Editing a nanobody against a PPOX class F420-dependent oxidoreductase

The target is a PPOX class F420-dependent oxidoreductase from unclassified Acidobacteriota.

Target sequence: MAVKIPQALKKILEDKAYGHVVTFNPAGRPELTMVWMDVDGDELLFNTAEGRRKPDNIRRNPRVIVSVQDRNNPQTYAVFHGKARVTDAGADAHIDKLAKRFLGVEKYPYRQPNEKRVIVRIGVERISGYGWS

Starting nanobody, numbered sequentially rather than by an antibody scheme: EVQLQESGGGLVQAGGSLRLSCAASGSIFRFYDAGWYRQAPGKQREVVAVIGPGGSTSYVDSVKGRFTISRDNAKNTVYLQMNSLKPEDTAVYYCNVYDPENERFYEWGKGTLVTVSS

Predicted complex (target, then binder):
Amino acid sequence: MAVKIPQALKKILEDKAYGHVVTFNPAGRPELTMVWMDVDGDELLFNTAEGRRKPDNIRRNPRVIVSVQDRNNPQTYAVFHGKARVTDAGADAHIDKLAKRFLGVEKYPYRQPNEKRVIVRIGVERISGYGWS
Amino acid sequence: EVQLQESGGGLVQAGGSLRLSCAASGSIFRFYDAGWYRQAPGKQREVVAVIGPGGSTSYVDSVKGRFTISRDNAKNTVYLQMNSLKPEDTAVYYCNVYDPENERFYEWGKGTLVTVSS
């Protein structure tokens, strides 16, 4: 069911990759939004907060689609199909890690009062795209 | 592309009041969250208050009851009314506008310095 993420794609994912993530709303329609992507072993992950659309959509329907592009070669891209889950362990440290990667700062500067950060982890079931194999 | 310009800072004695303003260029302001943040010397920037596009507000505990955030969507402006100021409120105050659903964050402005003397 879950597949391994090739090393070439891990390098793309770790090089400031933005992901375009499809989740499904209560009406079953796709919603496409952008996130800072990360990878941990063979799971994709991104950070968000409680009260946002993506974690709510994922709890109703865990299916997700993620597209990433190589920031250094725009014709190189990957599309991941999989199932997501929402977790909160380590989420505060994780958003600071992403802030350092994407913004060059030690702490995520856009925290909200009383915000609860969460991690969405994606088990990858299928990979397609071009230019990375 | 969007520029943020803070104003209204200054020197004030403890117990006094200031009103900060932040003007945003462009037409996106009314759709997104807006907030005030502050950075004291030697400290990390921290959130002070946030106001949603529909007017819902949140505050950190240290300013509740003393500070009020508001917005004027027609003028693309967010305000921070600061009352009962304390020396620990001394910081550079920055505003920000962002779309949390798409990780769309605007650059920080230069901020406006608030100094509260005891």
């Amino acid at each position: 069911m879950a597949v391994k993420i090739p090393q070439a794609l891990k390098k793309i994912l770790e090089d400031k990759a933005y992901g375009h993530v499809v989740t499904f709303n209560p009406a079953g329609r796709p919603e496409l939004t952008m996130v800072w992507m990360d990878v941990d072993g063979d799971e994709l992950l991104f950070n968000t907060a409680e009260g946002r659309r993506k974690p709510d959509n994922i709890r109703r329907n865990p299916r997700v689609i993620v597209s990433v592009q190589d920031r250094n070669n725009p014709q190189t891209y990957a599309v991941f199909h999989g199932k997501a889950r929402v977790t909160d362990a380590g989420a505060d440290a994780h958003i600071d890690k992403l802030a350092k990667r994407f913004l060059g700062v030690e702490k995520y500067p856009y925290r909200q009062p009383n915000e609860k950060r969460v991690i969405v982890r994606i088990g990858v079931e299928r990979i397609s795209g071009y230019g990375w194999s | 592309e969007v520029q943020l310009q803070e104003s209204g800072g200054g020197l004030v004695q403890a117990g006094g009041s200031l009103r900060l303003s932040c003007a945003a260029s462009g037409s996106i302001f009314r759709f997104y969250d807006a907030g005030w943040y502050r950075q004291a010397p030697g400290k990390q920037r921290e959130v002070v208050a946030v106001i949603g596009p529909g007017g819902s507000t949140s505050y950190v505990d240290s300013v509740k009851g003393r500070f009020t955030i508001s917005r004027d969507n027609a003028k693309n402006t967010v305000y921070l009314q600061m009352n009962s100021l304390k020396p620990e409120d001394t910081a550079v105050y920055y505003c920000n506008v962002y779309d949390p659903e798409n990780e769309r964050f605007y650059e920080w402005g230069k901020g406006t310095l608030v100094t509260v003397s005891s």

Every structure and binding outcome here comes from computation, not experiment.

The first variant is Glu101Ser/Asn102Val, in CDR3. Glu101 lies against target Arg52 and Arg53 and hydrogen bonds with Arg53 and Lys54, while Asn102 touches target Thr33 and bonds to the Met34 backbone. The pair is expected to reduce affinity sharply, and no reliable pose emerges. Losing an acid beside a basic patch could be responsible, as could losing the amide.

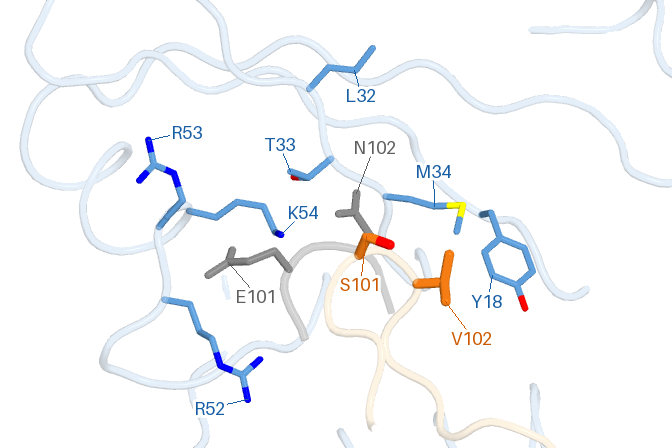
Glu101Ser/Asn102Val overlaid on the earlier pose near target Met34, Arg52, Arg53 and Lys54, with old side chains gray, new ones orange and target residues blue. Throughout, dashed lines are the polar contacts of just the one model drawn; the discussion ignores those that don't recur across predictions.

Ser58Arg changes a CDR2 residue that rests on target Pro113. A large drop in affinity is expected. The model cannot place this binder with confidence, but arginine may be too bulky for the spot.

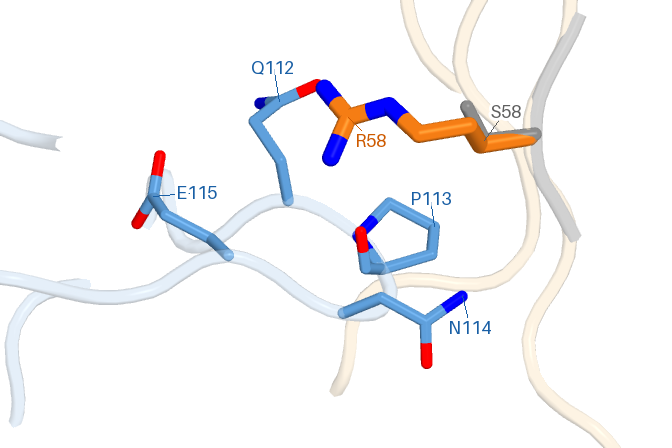
Ser58Arg overlaid on the earlier pose near target Gln112, Pro113 and Asn114.

Tyr98Gln/Pro100Asp alters CDR3, where Tyr98 only grazes target Arg52, Tyr110 and Gln112, and Pro100 sits against Arg52. Affinity is expected to fall steeply, with the pose left uncertain. Removing proline could loosen the loop, though the two edits cannot be separated.

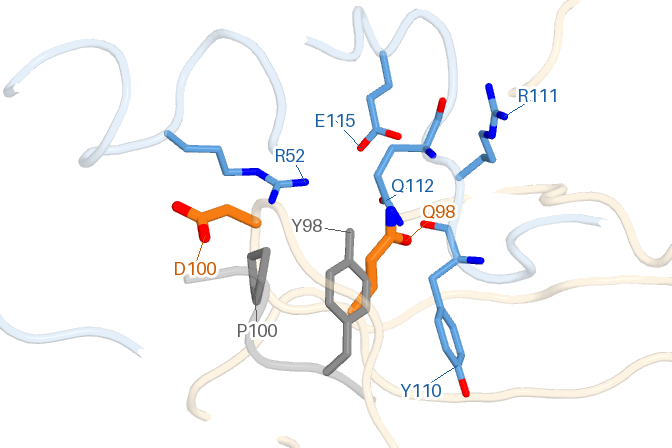
Tyr98Gln/Pro100Asp overlaid on the earlier pose near target Arg52, Tyr110 and Gln112.

Asn96Leu/Asn102Asp replaces two CDR3 amides: Asn96, which contacts target Tyr110, and Asn102, which bonds to the target's Met34 backbone. This combination is expected to reduce affinity. Without a dependable pose, this variant cannot show which edit matters.

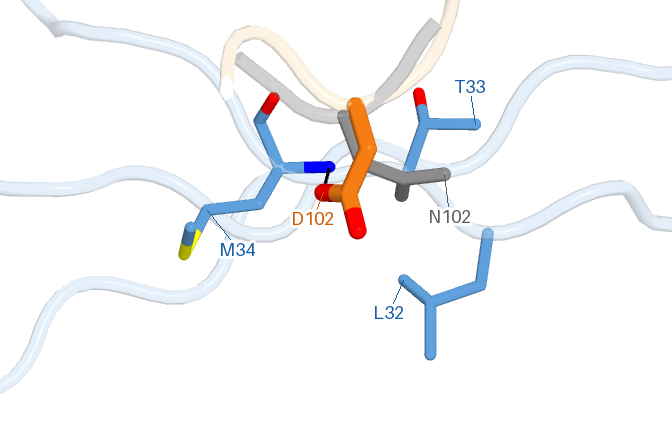
The Asn102Asp edit beside target Leu32, Thr33 and Met34.

Asn102Asp alone tests the residue next to target Thr33 and Met34. It is expected to reduce affinity, again with an unsettled pose. Aspartate has asparagine's shape but cannot donate a side-chain hydrogen bond, so the target strand may need a donor here. This edit could account for the preceding result, leaving the effect of Asn96Leu unclear.

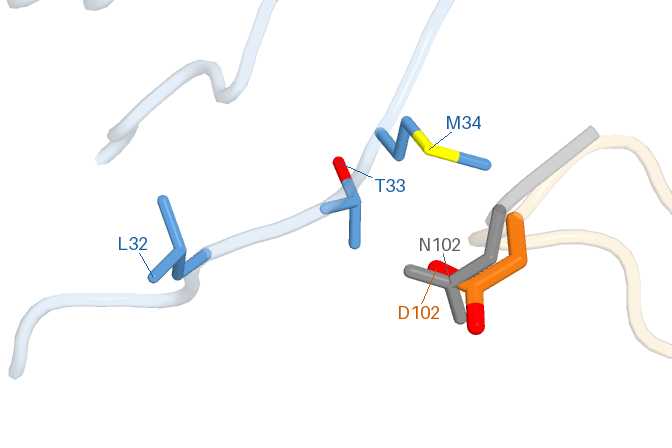
Asn102Asp beside target Leu32, Thr33 and Met34.

Tyr98His swaps the ring that brushes target Arg52, Tyr110 and Gln112. The edit is expected to enhance affinity, and this becomes the best design so far. His98 hydrogen bonds to target Tyr108 and packs against Tyr110. Binder Glu103 also gains a backbone pairing with target Met34, contact with Trp36 and a hydrogen bond to Tyr108, while binder Phe105 leaves Tyr108. The smaller polar ring probably lets CDR3 settle more closely.

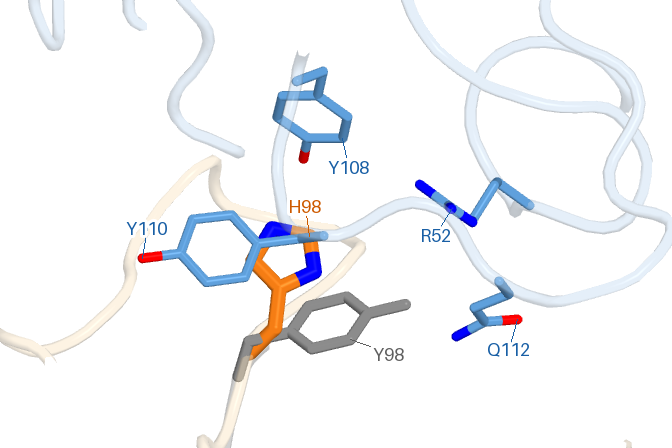
Tyr98His among target Arg52, Tyr108, Tyr110 and Gln112.

With His98 kept, Ser58Tyr/Phe105Leu changes the serine on target Pro113 and the CDR3 phenylalanine against target Trp36, Leu103 and Tyr110. Expected affinity is much lower, and no trustworthy pose is found. Crowding at position 58 would fit the Ser58Arg result, but the leucine may also contribute.

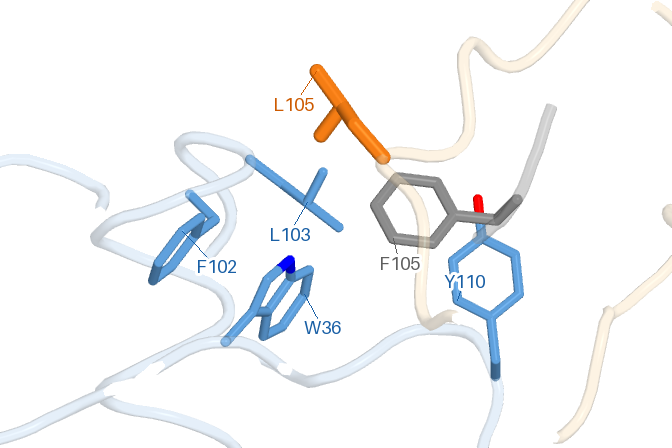
The Phe105Leu edit overlaid on the earlier pose near target Trp36, Leu103 and Tyr110.

In Val50Ser/His98Arg, the CDR2 valine being replaced touches target Gln112 and Pro113, and the histidine engages target Tyr108 and Tyr110. Together the edits are expected to enhance affinity, so both enter the best design so far. Ser50 hydrogen bonds to Gln112 and still touches Pro113. Arg98 keeps the Tyr108 bond and adds one to the Tyr110 backbone, despite lying near target Arg52 and Arg117. Binder Tyr37 and Tyr59 gain hydrogen bonds to target Arg111 and Asn114, respectively. The added polar contacts plausibly outweigh the repulsion, though neither edit can be credited alone.

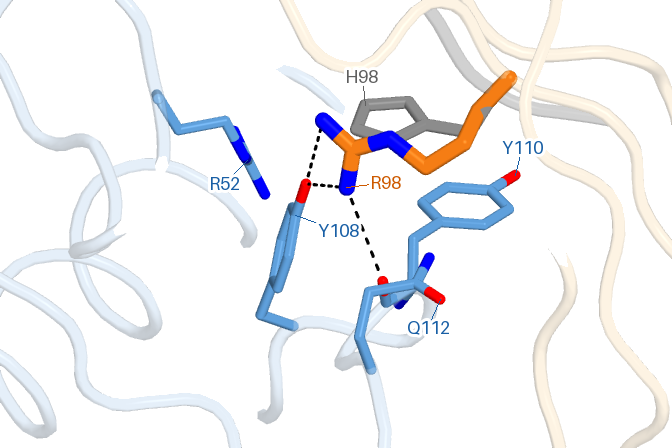
The His98Arg edit among target Arg52, Tyr108, Tyr110 and Gln112.

Phe105Val removes the ring now lying against target Trp36 and Tyr110. It is expected to reduce affinity greatly. Val105 reaches only Tyr110, and binder Pro100 and Asn102 lose their packing on target Arg52 and Met34, respectively. A short, branched side chain may shift the loop, and a new salt bridge from binder Glu103 to Arg52 apparently does not compensate.

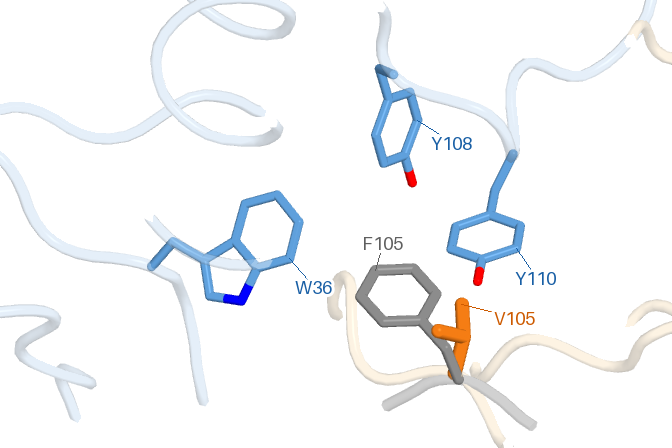
Phe105Val near target Trp36, Tyr108 and Tyr110.

Phe105Lys replaces the same ring against target Trp36 and Tyr110. A large gain in affinity is expected, and Lys105 joins Ser50 and Arg98 in the best design so far. The lysine packs on target Leu103 instead. Binder Tyr106 gains packing and a backbone hydrogen bond with target Tyr110, binder Glu103 packs on target Tyr108, and Arg98 is no longer close to target Arg117. Since lysine also gives up Trp36, that lost contact alone cannot explain the valine result. A long, flexible chain may let its neighbors fit better.

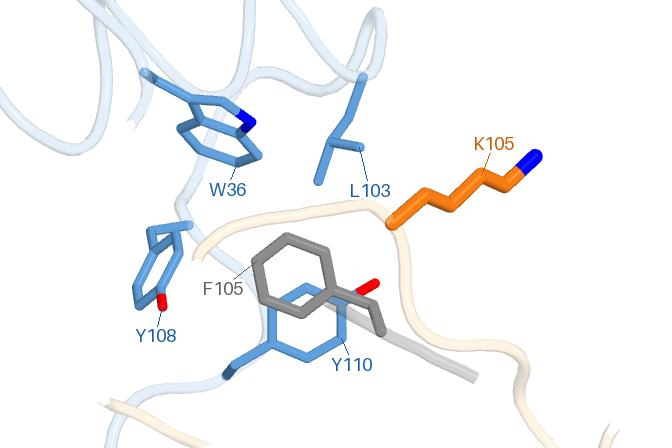
Phe105Lys near target Trp36, Leu103, Tyr108 and Tyr110.

Arg104Lys keeps the charge of a CDR3 residue that leans on target Met34. It is expected to reduce affinity substantially. Lys104 leaves Met34 and only skims target Tyr110, and binder Tyr59 loses its bond to target Asn114. Arginine's reach or flat tip may matter, although the contacts hardly explain so large an effect.

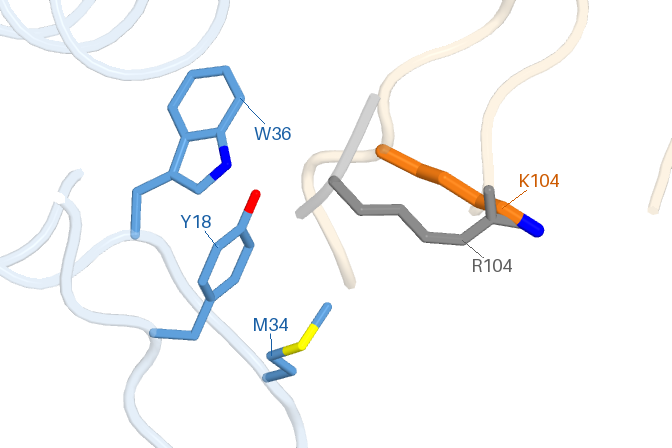
Arg104Lys near target Tyr18, Met34 and Trp36.

Tyr106Phe removes the hydroxyl from a CDR3 residue that packs on target Tyr110 and bonds to it through its own backbone. The expected result is a steep loss of affinity. Phe106 scarcely meets Tyr110, binder Asn96 loses it too, and the bonds from binder Tyr37 and Tyr59 to target Arg111 and Asn114 disappear, although Arg98 gains a salt bridge to target Glu115. The binder seems to shift along this loop, but the contacts do not reveal why the hydroxyl matters.

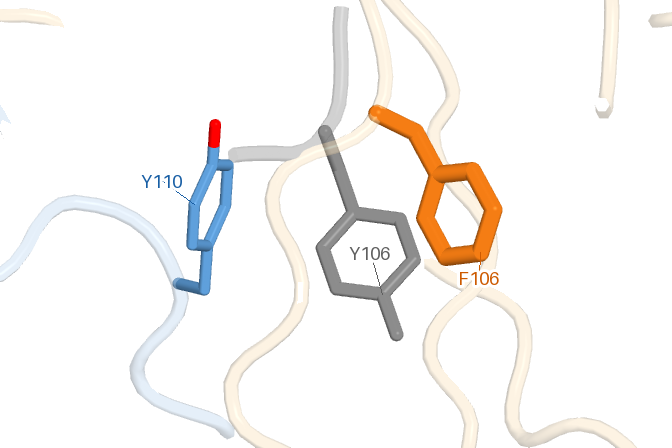
Tyr106Phe beside target Tyr110.

Asp33Asn/Asn102Met edits CDR1 Asp33, which hydrogen bonds to target Gln112, and Asn102, the partner of the target's Met34 backbone. Affinity is expected to drop markedly. Asn33 has no stable target contact, and Met102 touches Met34 without bonding to it. Binder Tyr37 loses its hold on target Tyr110 and Arg111, while binder Glu103 forms salt bridges to target Arg52 and Arg117. Either lost hydrogen bond could be the cause.

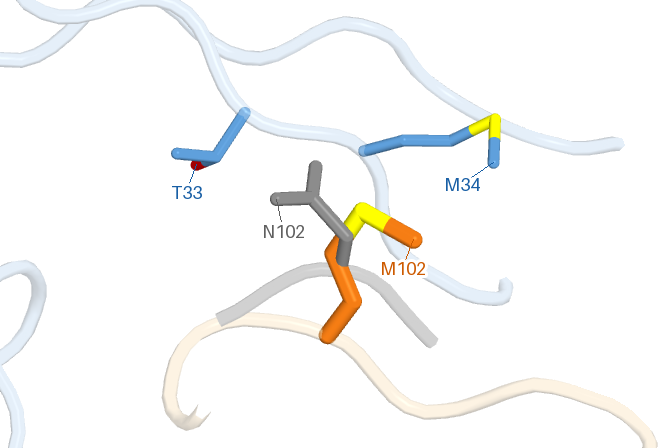
The Asn102Met edit beside target Thr33 and Met34.

Arg98Trp replaces the arginine that sits near target Arg52 and hydrogen bonds to target Tyr108 and the Tyr110 backbone. This is expected to reduce affinity by a wide margin. Trp98 makes neither bond and rests on target Gln112, while binder Asn96 and Arg104 lose contact with target Tyr110 and Met34, respectively. The bonds appear to be worth more than relief from the like charge.

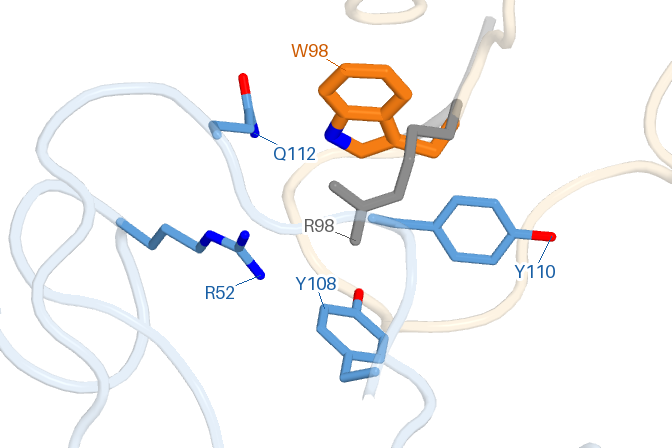
Arg98Trp among target Arg52, Tyr108, Tyr110 and Gln112.

Arg98Phe puts a plain ring in place of that same partner of target Tyr108 and Tyr110. Much weaker affinity is expected, and the pose is unresolved. Phenylalanine cannot hydrogen bond through its side chain, which fits the idea that histidine and arginine help by bonding to Tyr108.

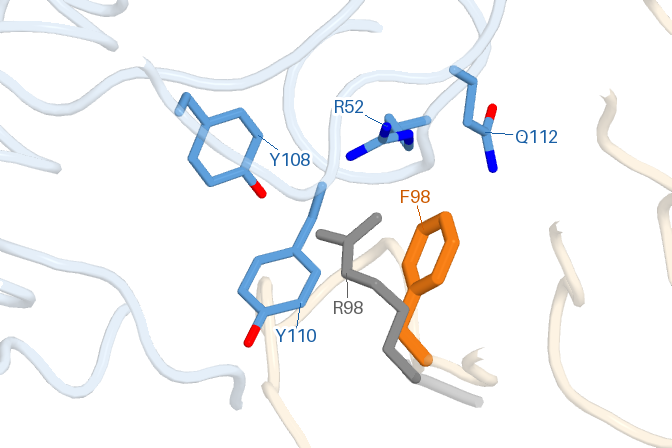
Arg98Phe among target Arg52, Tyr108, Tyr110 and Gln112.

Asn96Ala shortens a CDR3 residue that lies against target Tyr110. The edit is expected to reduce affinity heavily, with no convincing pose. Alanine may leave a gap beside the ring or remove support for the base of CDR3.

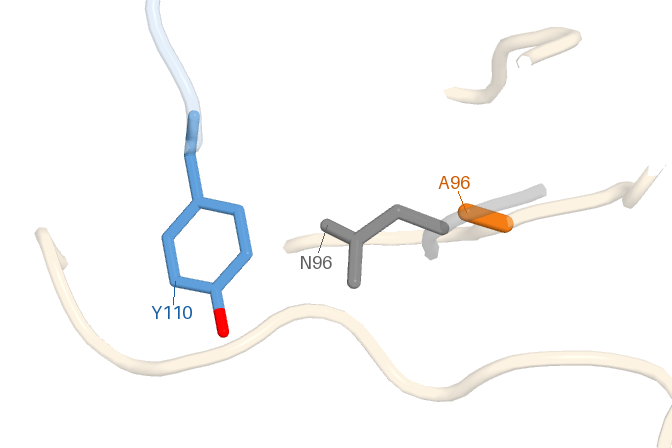
Asn96Ala beside target Tyr110.

Tyr59Asn/Arg98Tyr changes CDR2 Tyr59, whose backbone bonds to target Asn114, and restores the original residue in place of the arginine holding target Tyr108 and Tyr110. Expected affinity falls a long way, and the binder's placement is uncertain. Tyrosine made little contact here at the start, so losing Arg98 is a plausible cause, but Tyr59Asn is not tested separately.

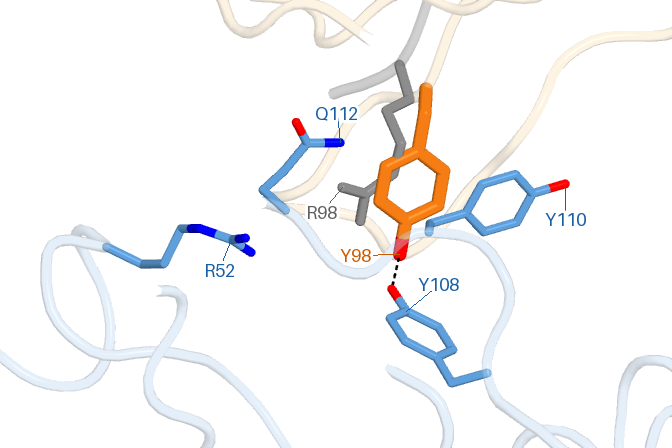
The Arg98Tyr edit among target Arg52, Tyr108, Tyr110 and Gln112.

The best design overall is Val50Ser/Tyr98Arg/Phe105Lys. Its interface is confidently modelled, and it is expected to enhance affinity greatly over the starting nanobody.

Final sequence: EVQLQESGGGLVQAGGSLRLSCAASGSIFRFYDAGWYRQAPGKQREVVASIGPGGSTSYVDSVKGRFTISRDNAKNTVYLQMNSLKPEDTAVYYCNVRDPENERKYEWGKGTLVTVSS

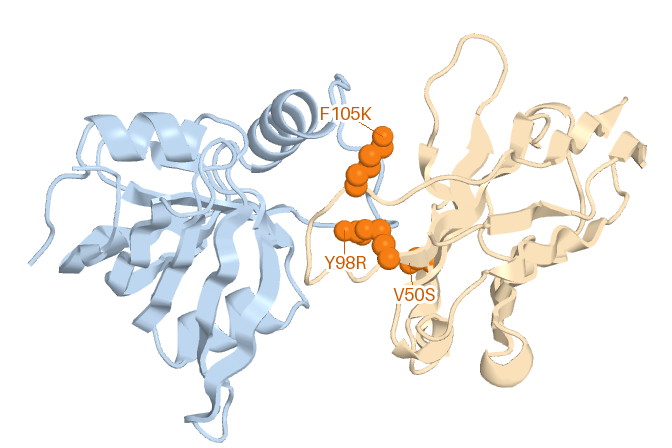
The final complex, with the target pale blue, the binder pale orange and side chains that differ from the start as orange spheres.

The predictions favor a binder that covers the target loop from Tyr108 to Asn114, especially Tyr110. Binder Tyr37, Asn96, Arg98, Tyr106 and Trp108 gather around that tyrosine. Position 98 does best with a polar side chain that reaches target Tyr108, as histidine and arginine do. Further along, binder Asp33 bonds to target Gln112, while Val47, Val60 and the small Ser50 and Ser58 surround target Pro113.

On the target's Thr33 to Trp36 strand, the models favor binder Asn102 as a likely hydrogen bond donor, Glu103 pairing with the Met34 backbone and Arg104 resting on Met34. Binder Pro100 and the acidic Glu101 suit the basic patch from target Arg52 to Lys54, though neither is tested alone. At binder position 105, long, flexible lysine is preferred, lying against target Leu103.

The predictions argue against large aromatic rings at binder position 98, bulk at 58, alanine at 96 and valine at 105. They also disfavor the seemingly mild Asn102Asp, Arg104Lys and Tyr106Phe. Extra salt bridges appear in several variants with lower expected affinity, so they are not worth gaining at the cost of the fit along the target's loop and strand.